# Shaping an antibody interface against the repressor RstR

The target is RstR, the transcriptional repressor of the cryptic phage CTXphi: MFSSKIRDLRVERDLNQEEVANGIGVGKNTYLAYEKGTQSPKLETVEKLAKFYGVPIAELVSDSETNIDEKLKSKIRMIESLDEPEKESLFILMEALLMRSKSREIQKEFR

The starting binder is an antibody Fv: VH: QVQLQQPGTDLVKPGASVKLSCKASGYTFTDYPMHWVKQRPGQGLEWIGNINPLKGIVNQNEKFKNKATLTVDKSSSTAYMHLSSLTSEDSAVYYCAIKRNLVKYWGQGTTLTVSS VL: DIVMTQSQKFMSTSVGDRVSVTCKASQNVYKQLAWYQQKPGQSPKALIYSATNRASGVPDRFTGSGSGTDFTLTISDVQSEDLTEYFCEQLDDSPKTFGGGTKLEIK

Here is the predicted structure of the unmutated complex.
């Protein structure tokens, strides 16, 4: 869970909630809502958290840190190094694959 | 092996000041905040605060803001706690500790006795 | 400040028994709780971190459980060396706070 992961990272670094909130430019109550899971941050805020903690974004957005194999994590880091035209081409392909996957899921539901 | 070495005892008079030391070895000193904890007989453990050795940032229990000052010397990997205006209430065992991989490692403690 | 309460200051037990030490937080601390053992004249030794995980070298007879506000340290098959004092600590926010301690004594 994102909320428990950002809490664990804070506690491991011996930071209080106000310190993290200040470090990413949000109010203490807003940051507390992220840790409680009652409010979801925008991607920009997730990026600020990753930079503040000194970890890759992939570490924060994994629902199951133990379930993401290192090969997938490595590929996410490679994507971050692409320029904008390269990223756009990748996202078009990803959209096509996701549409295909969703179509298979709908077919399973009708069975 | 994480090791936190503290002097065993110190005896001081009321009204004086003391500087307690905690020498770290077996890990990268600047990677982990140093914590200080007070233990009086029968009163349990009280967190005094911590200091980030890399940036010098201090988080301190409000209860101790006018009593304790936390500093570090990076070149000797040593953390210090200065206690001022000592009274009998300051007689305690003082521990330094770090948290590494979510586990706290404790020094042996310094027994401070404030006696007239 | 988050108050940590260990309601039993003393508990009587026998070697070979199962005993549970409790710790209650005044507000949700999630799983940000540690358990320590302290023998007379020694510094605290970490037993449990993150409420349920044993620290390295801690025997399997020590089990941590709970989350939120209610936490338990269970010692199965109590050994004579376990007849000492146990503290909890919450690490969710500053100031870090400790329970008052529970001393296990021979019955």

Numbering is sequential along each chain and follows no antibody scheme. All structures and binding effects here, however plausible, are computed predictions rather than measurements.

The site on RstR runs from a helix bearing Arg7, Asp8, Arg10, Val11 and Glu12, through a loop of Asp14, Leu15 and Asn16, into a helix bearing Gln17 and Glu19.

At the start, heavy-chain Pro33, His35 and Lys99 surround target Asp14, while heavy-chain Asn59 reaches Glu19 and Leu102 rests on Glu12. Light-chain Tyr30, Gln32 and Asp92 face the target's first helix. Each step mutates the current lead, meaning the best design so far.

## The Asp14 pocket and the Arg10 contact

Step 1 makes heavy-chain L102I + light-chain D92S, and the binder is predicted to be on par with the current lead. Isoleucine lies against target Glu12 as leucine does. Ser92 gives up the salt bridge to target Arg10 but keeps the backbone hydrogen bond, and it removes a negative charge near target Glu35. Loss and relief may cancel. The starting design stays.

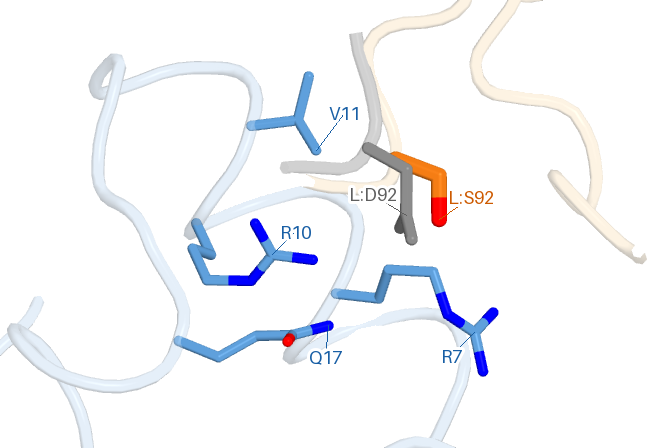
Light-chain D92S, with the old side chain gray, the new one orange, and target Arg7, Arg10, Val11 and Gln17 blue. Only one of the repeated predictions is pictured each time, with dashes for its possible hydrogen bonds; only those that persist from model to model count as bonds in the text.

In step 2, with heavy-chain H35Y + light-chain L91V, predicted affinity falls sharply. His35 packs against target Asp14 and hydrogen-bonds to it, whereas Leu91 only grazes target Val11. The larger tyrosine may not fit beside Asp14, but the variant has no reliable bound structure in which to check.

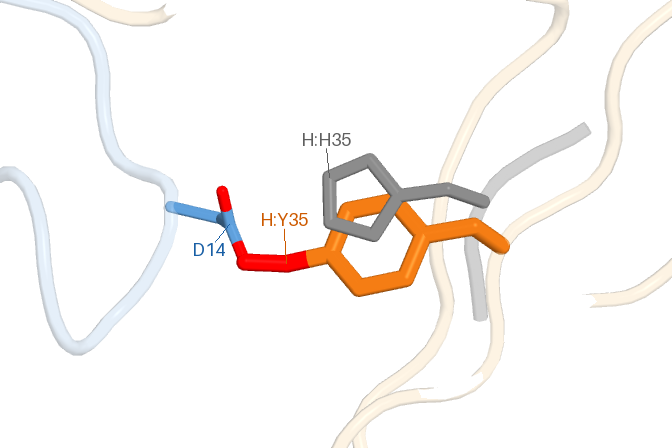
Heavy-chain H35Y beside target Asp14.

Step 3, heavy-chain P33L + N59G, appears highly detrimental to modelled binding. It replaces the compact proline lying on target Asp14 and deletes the amide that hydrogen-bonds to target Glu19. Losing a proline and gaining a glycine could also loosen the binder's loops, though how this variant sits is uncertain.

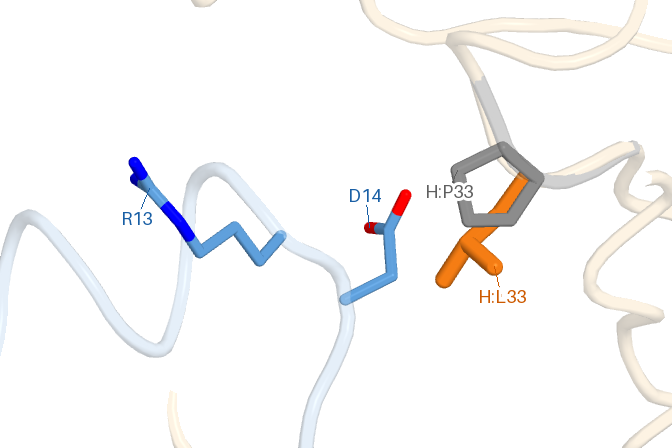
Heavy-chain P33L, overlaid on the earlier pose, near target Arg13 and Asp14.

After heavy-chain N50W + light-chain D92N in step 4, the interface is expected to be much less stable. Asn50 just reaches target Asp14, so tryptophan may crowd that pocket. Asn92 cannot form the salt bridge to target Arg10, but step 1 suggests that this loss is tolerable. Suspicion falls on the tryptophan, without a dependable structure to confirm it.

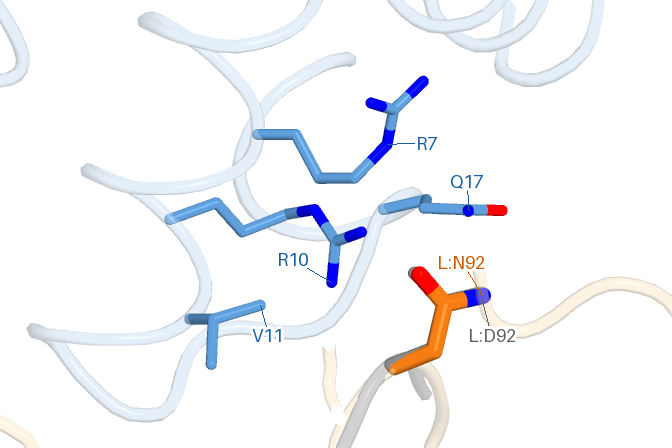
Light-chain D92N, overlaid on the earlier pose, with target Arg7, Arg10, Val11 and Gln17.

## Along the Arg7 helix

The binder in step 5, with heavy-chain L102F + light-chain Y30I, is predicted to bind far less avidly than the current lead. In the lead, Leu102 rests on target Glu12 and Tyr30 on target Arg7. An aromatic ring offers arginine a flat face that isoleucine lacks, while phenylalanine may be too bulky at 102. The variant cannot be placed with confidence, and either mutation could be responsible.

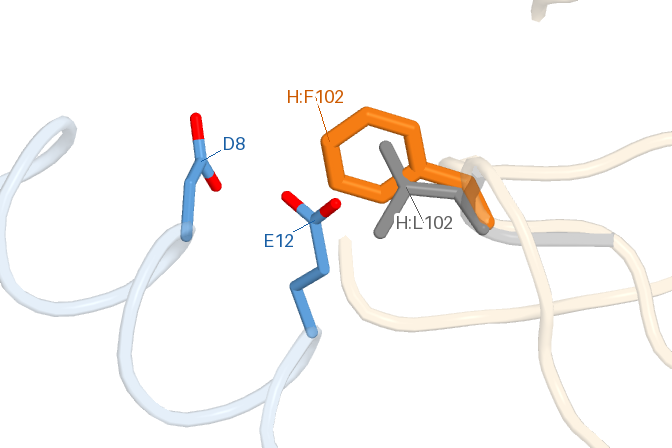
Heavy-chain L102F, superposed on the earlier pose, near target Asp8 and Glu12.

Following heavy-chain N101I + light-chain Q32V in step 6, computed binding is much less tight. Asn101 has no steady partner on the target, but Gln32 lies against target Arg7 and Val11 and hydrogen-bonds to Asp8. Valine is shorter and its side chain cannot make that bond, a reasonable explanation although the new geometry is unresolved.

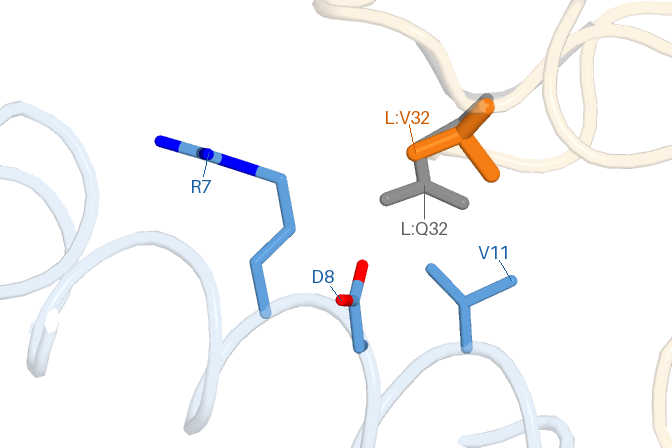
Light-chain Q32V, superposed on the earlier pose, with target Arg7, Asp8 and Val11.

## Polar contacts across the site

Step 7 tries heavy-chain N59R + light-chain Y30V, and the prediction is a far looser binder. The ring against target Arg7 is again removed, and the asparagine bonded to target Glu19 becomes much longer. Arginine might seem a natural partner for glutamate, but opposite charges also need suitable spacing, and no convincing complex emerges.

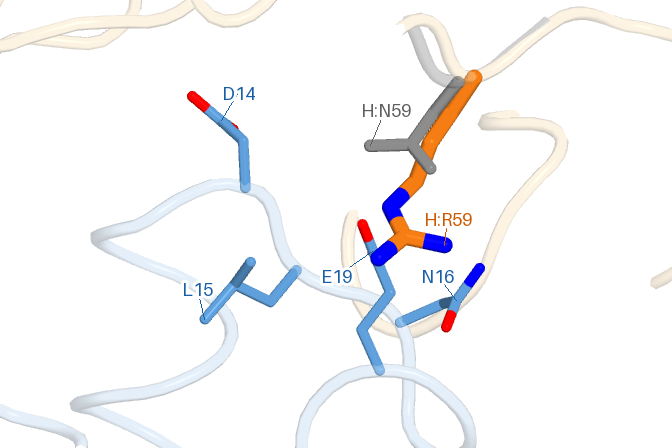
Heavy-chain N59R, set on the earlier pose, near target Asp14, Leu15, Asn16 and Glu19.

For heavy-chain N50Y + light-chain D93S in step 8, predicted affinity falls. Both original residues touch the target only lightly, Asn50 at Asp14 and Asp93 at Asn16, Gln17 and Lys28. Such faint contacts explain little, and the variant's placement is uncertain. As in step 4, position 50 may lack room for a ring.

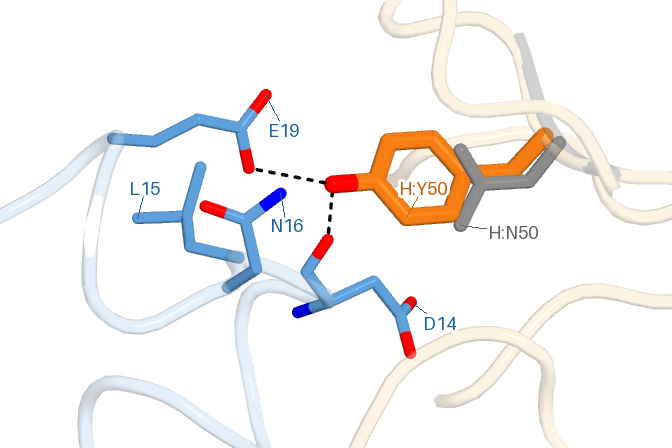
Heavy-chain N50Y with target Asp14, Leu15, Asn16 and Glu19.

Step 9, heavy-chain N59S + K99E, appears very damaging to computed binding. Lys99 forms a salt bridge with target Asp14 and a hydrogen bond to the backbone of target Val11. Glutamate would probably repel Asp14, and serine may be too short to reach target Glu19. No trustworthy structure is available to test either idea.

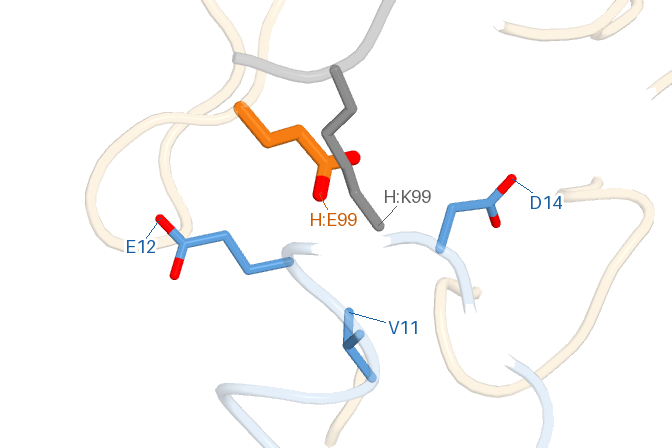
Heavy-chain K99E with target Val11, Glu12 and Asp14.

## Light-chain loops and heavy-chain CDR3

After light-chain Y30R + D92S in step 10, the modelled interface is less stable. Ser92 is tolerated in step 1, which points toward Arg30, a positive charge introduced beside target Arg7. The bound arrangement is unclear, but every variant so far that lacks Tyr30 fares worse. The starting design remains the current lead.

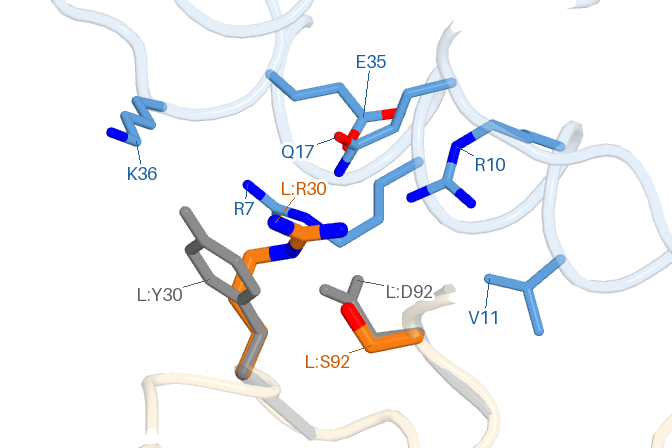
Light-chain Y30R + D92S, set on the earlier pose, with target residues including Arg7, Arg10 and Glu35.

With light-chain Q32H + D92G in step 11, the binder is expected to bind far more avidly than the current lead. His32 packs against target Arg7, Asp8 and Val11, though without glutamine's hydrogen bond, and light-chain Lys31 gains a salt bridge to Asp8. Gly92 loses the salt bridge to target Arg10, keeps the backbone hydrogen bond and removes the like charge near target Glu35. Together they may let the light chain settle better on the helix. Both mutations are carried forward.

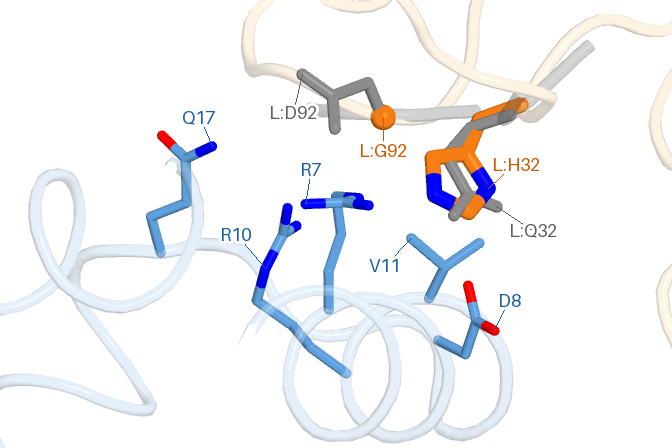
Light-chain Q32H + D92G with target Arg7, Asp8, Arg10, Val11 and Gln17.

Following heavy-chain K99L + light-chain D93L in step 12, the binder is predicted to bind much less tightly. Leu99 still touches target Asp14 but loses lysine's salt bridge and its hydrogen bond to the Val11 backbone. Leu93 now packs against target Gln17, while Asp14 gains packing from heavy-chain His35 and a salt bridge from light-chain Lys96. These gains apparently fail to compensate, and the pair is dropped.

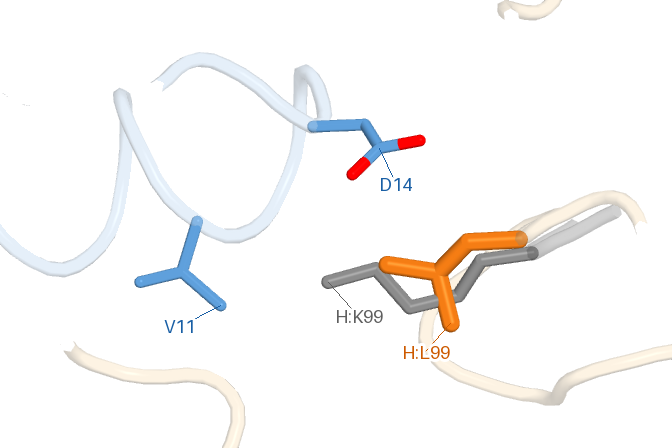
Heavy-chain K99L beside target Val11 and Asp14.

Step 13 combines heavy-chain K99L + light-chain G92L, giving a binder computed to be tighter than the current lead. Leu99 sheds the same polar contacts as before. Leu92 keeps the backbone bond to target Arg10 and adds packing on Arg7, whose long side chain offers a partly nonpolar surface. Light-chain His32 also gains a hydrogen bond to target Asp8.

Steps 12 and 13 share K99L, so their difference lies in the light-chain mutations, and neither shows whether K99L helps alone. This variant becomes the current lead.

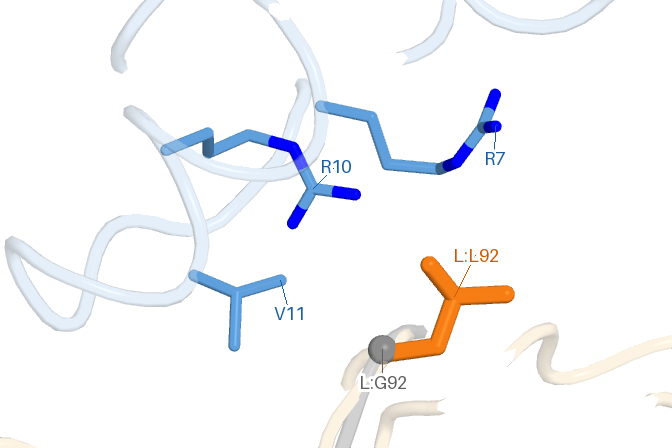
Light-chain G92L with target Arg7, Arg10 and Val11.

For light-chain H32Y + D93S in step 14, modelled affinity drops steeply. Tyr32 hydrogen-bonds to target Arg7 and Asp8 but no longer packs against Asp8, and Ser93 loses the hydrogen bond that Asp93 makes to target Gln17 in the current lead.

The binder also shifts. Heavy-chain Pro33 slides from target Asp14 to Arg13, heavy-chain His35 releases Asp14, and heavy-chain Asn59 leaves Asn16. New bonds from heavy-chain Asn50 and Asn59 to Asp14 do not rescue the variant, which is set aside. The larger ring may gain a local bond at the expense of the overall fit.

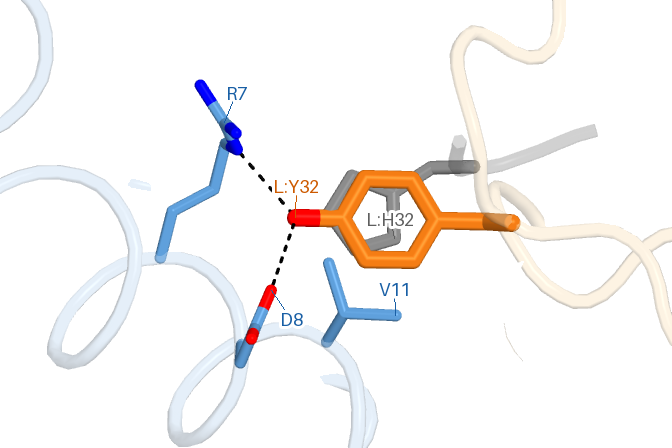
Light-chain H32Y with target Arg7, Asp8 and Val11.

## The Asn16 region and the second CDRs

Step 15, heavy-chain P33K + light-chain S94E, appears beneficial to predicted binding. Lys33 retains proline's packing on target Asp14, hydrogen-bonds to that residue's backbone and forms a salt bridge with target Glu19. Its long, positively tipped side chain seems to suit this acidic patch, offering bonds that the leucine of step 3 could not. Glu94 packs against target Asn16 and hydrogen-bonds to it, where serine hardly reaches. Either mutation may contribute, and both enter the current lead.

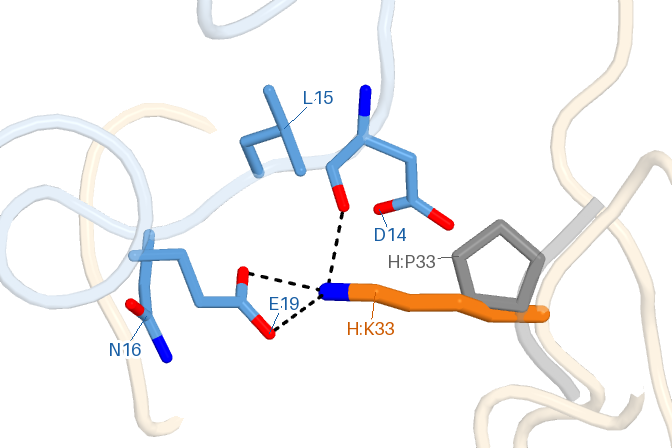
Heavy-chain P33K with target Asp14, Leu15, Asn16 and Glu19.

After heavy-chain V58T + light-chain A55V in step 16, the interface is predicted to be about as stable as before. Neither position holds a steady target contact before or after mutation, which probably explains the indifference. Neither change is kept.

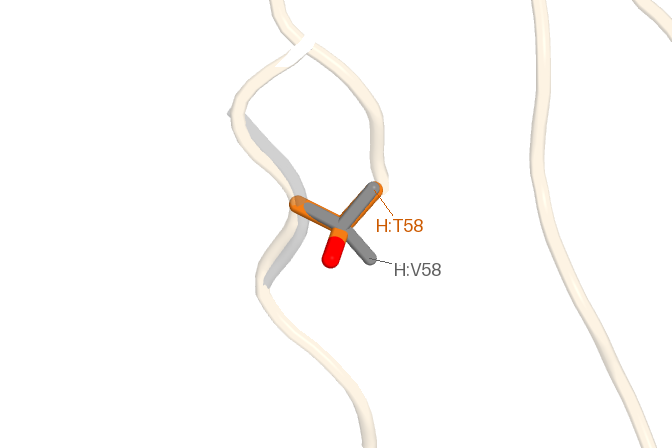
Heavy-chain V58T, with the old binder laid onto the new pose and no target residue close enough to draw.

## The whole interface

The best design is that of step 15, predicted to bind far better than the start and with a confidently modelled interface. Relative to the start, it carries heavy-chain P33K + K99L and light-chain Q32H + D92L + S94E.

Final sequence: VH: QVQLQQPGTDLVKPGASVKLSCKASGYTFTDYKMHWVKQRPGQGLEWIGNINPLKGIVNQNEKFKNKATLTVDKSSSTAYMHLSSLTSEDSAVYYCAILRNLVKYWGQGTTLTVSS VL: DIVMTQSQKFMSTSVGDRVSVTCKASQNVYKHLAWYQQKPGQSPKALIYSATNRASGVPDRFTGSGSGTDFTLTISDVQSEDLTEYFCEQLLDEPKTFGGGTKLEIK

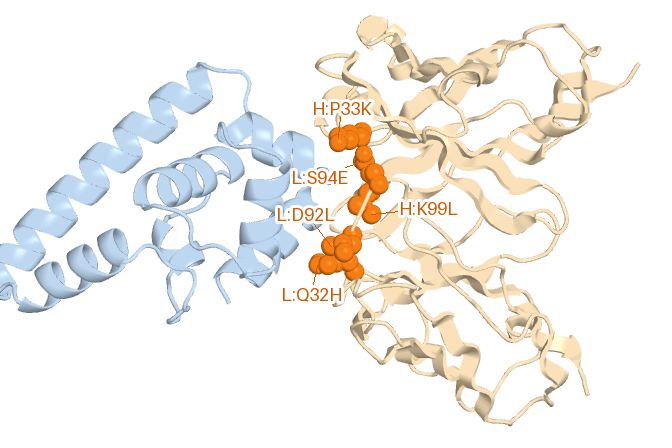
The final complex, with the target pale blue, the binder pale orange and the side chains that differ from the start as orange spheres.

Along RstR's first helix, the predictions favor close packing backed by polar bonds. Light-chain Tyr30 and Leu92 lie on target Arg7, light-chain His32 spans Arg7, Asp8 and Val11, and light-chain Lys31 pairs with Asp8. Position 92 holds target Arg10 through a backbone bond and needs no acidic side chain. Heavy-chain Leu102 supplies aliphatic packing on target Val11 and Glu12.

Around the target's loop, they favor hydrogen-bonding side chains of suitable reach: heavy-chain Lys33 for Asp14 and Glu19, heavy-chain His35 for Asp14, heavy-chain Asn59 for Asn16 and Glu19, and light-chain Glu94 for Asn16. Heavy-chain position 99 accepts lysine or, in the company of light-chain Leu92, leucine.

The predictions disfavor large aromatics at heavy-chain 35, 50 and 102, an acid at heavy-chain 99, and valine or tyrosine at light-chain 32. They also discourage replacing heavy-chain Asn59, light-chain Tyr30 or light-chain Asp93. Because every mutation is tested with a partner, these preferences for single positions remain inferences.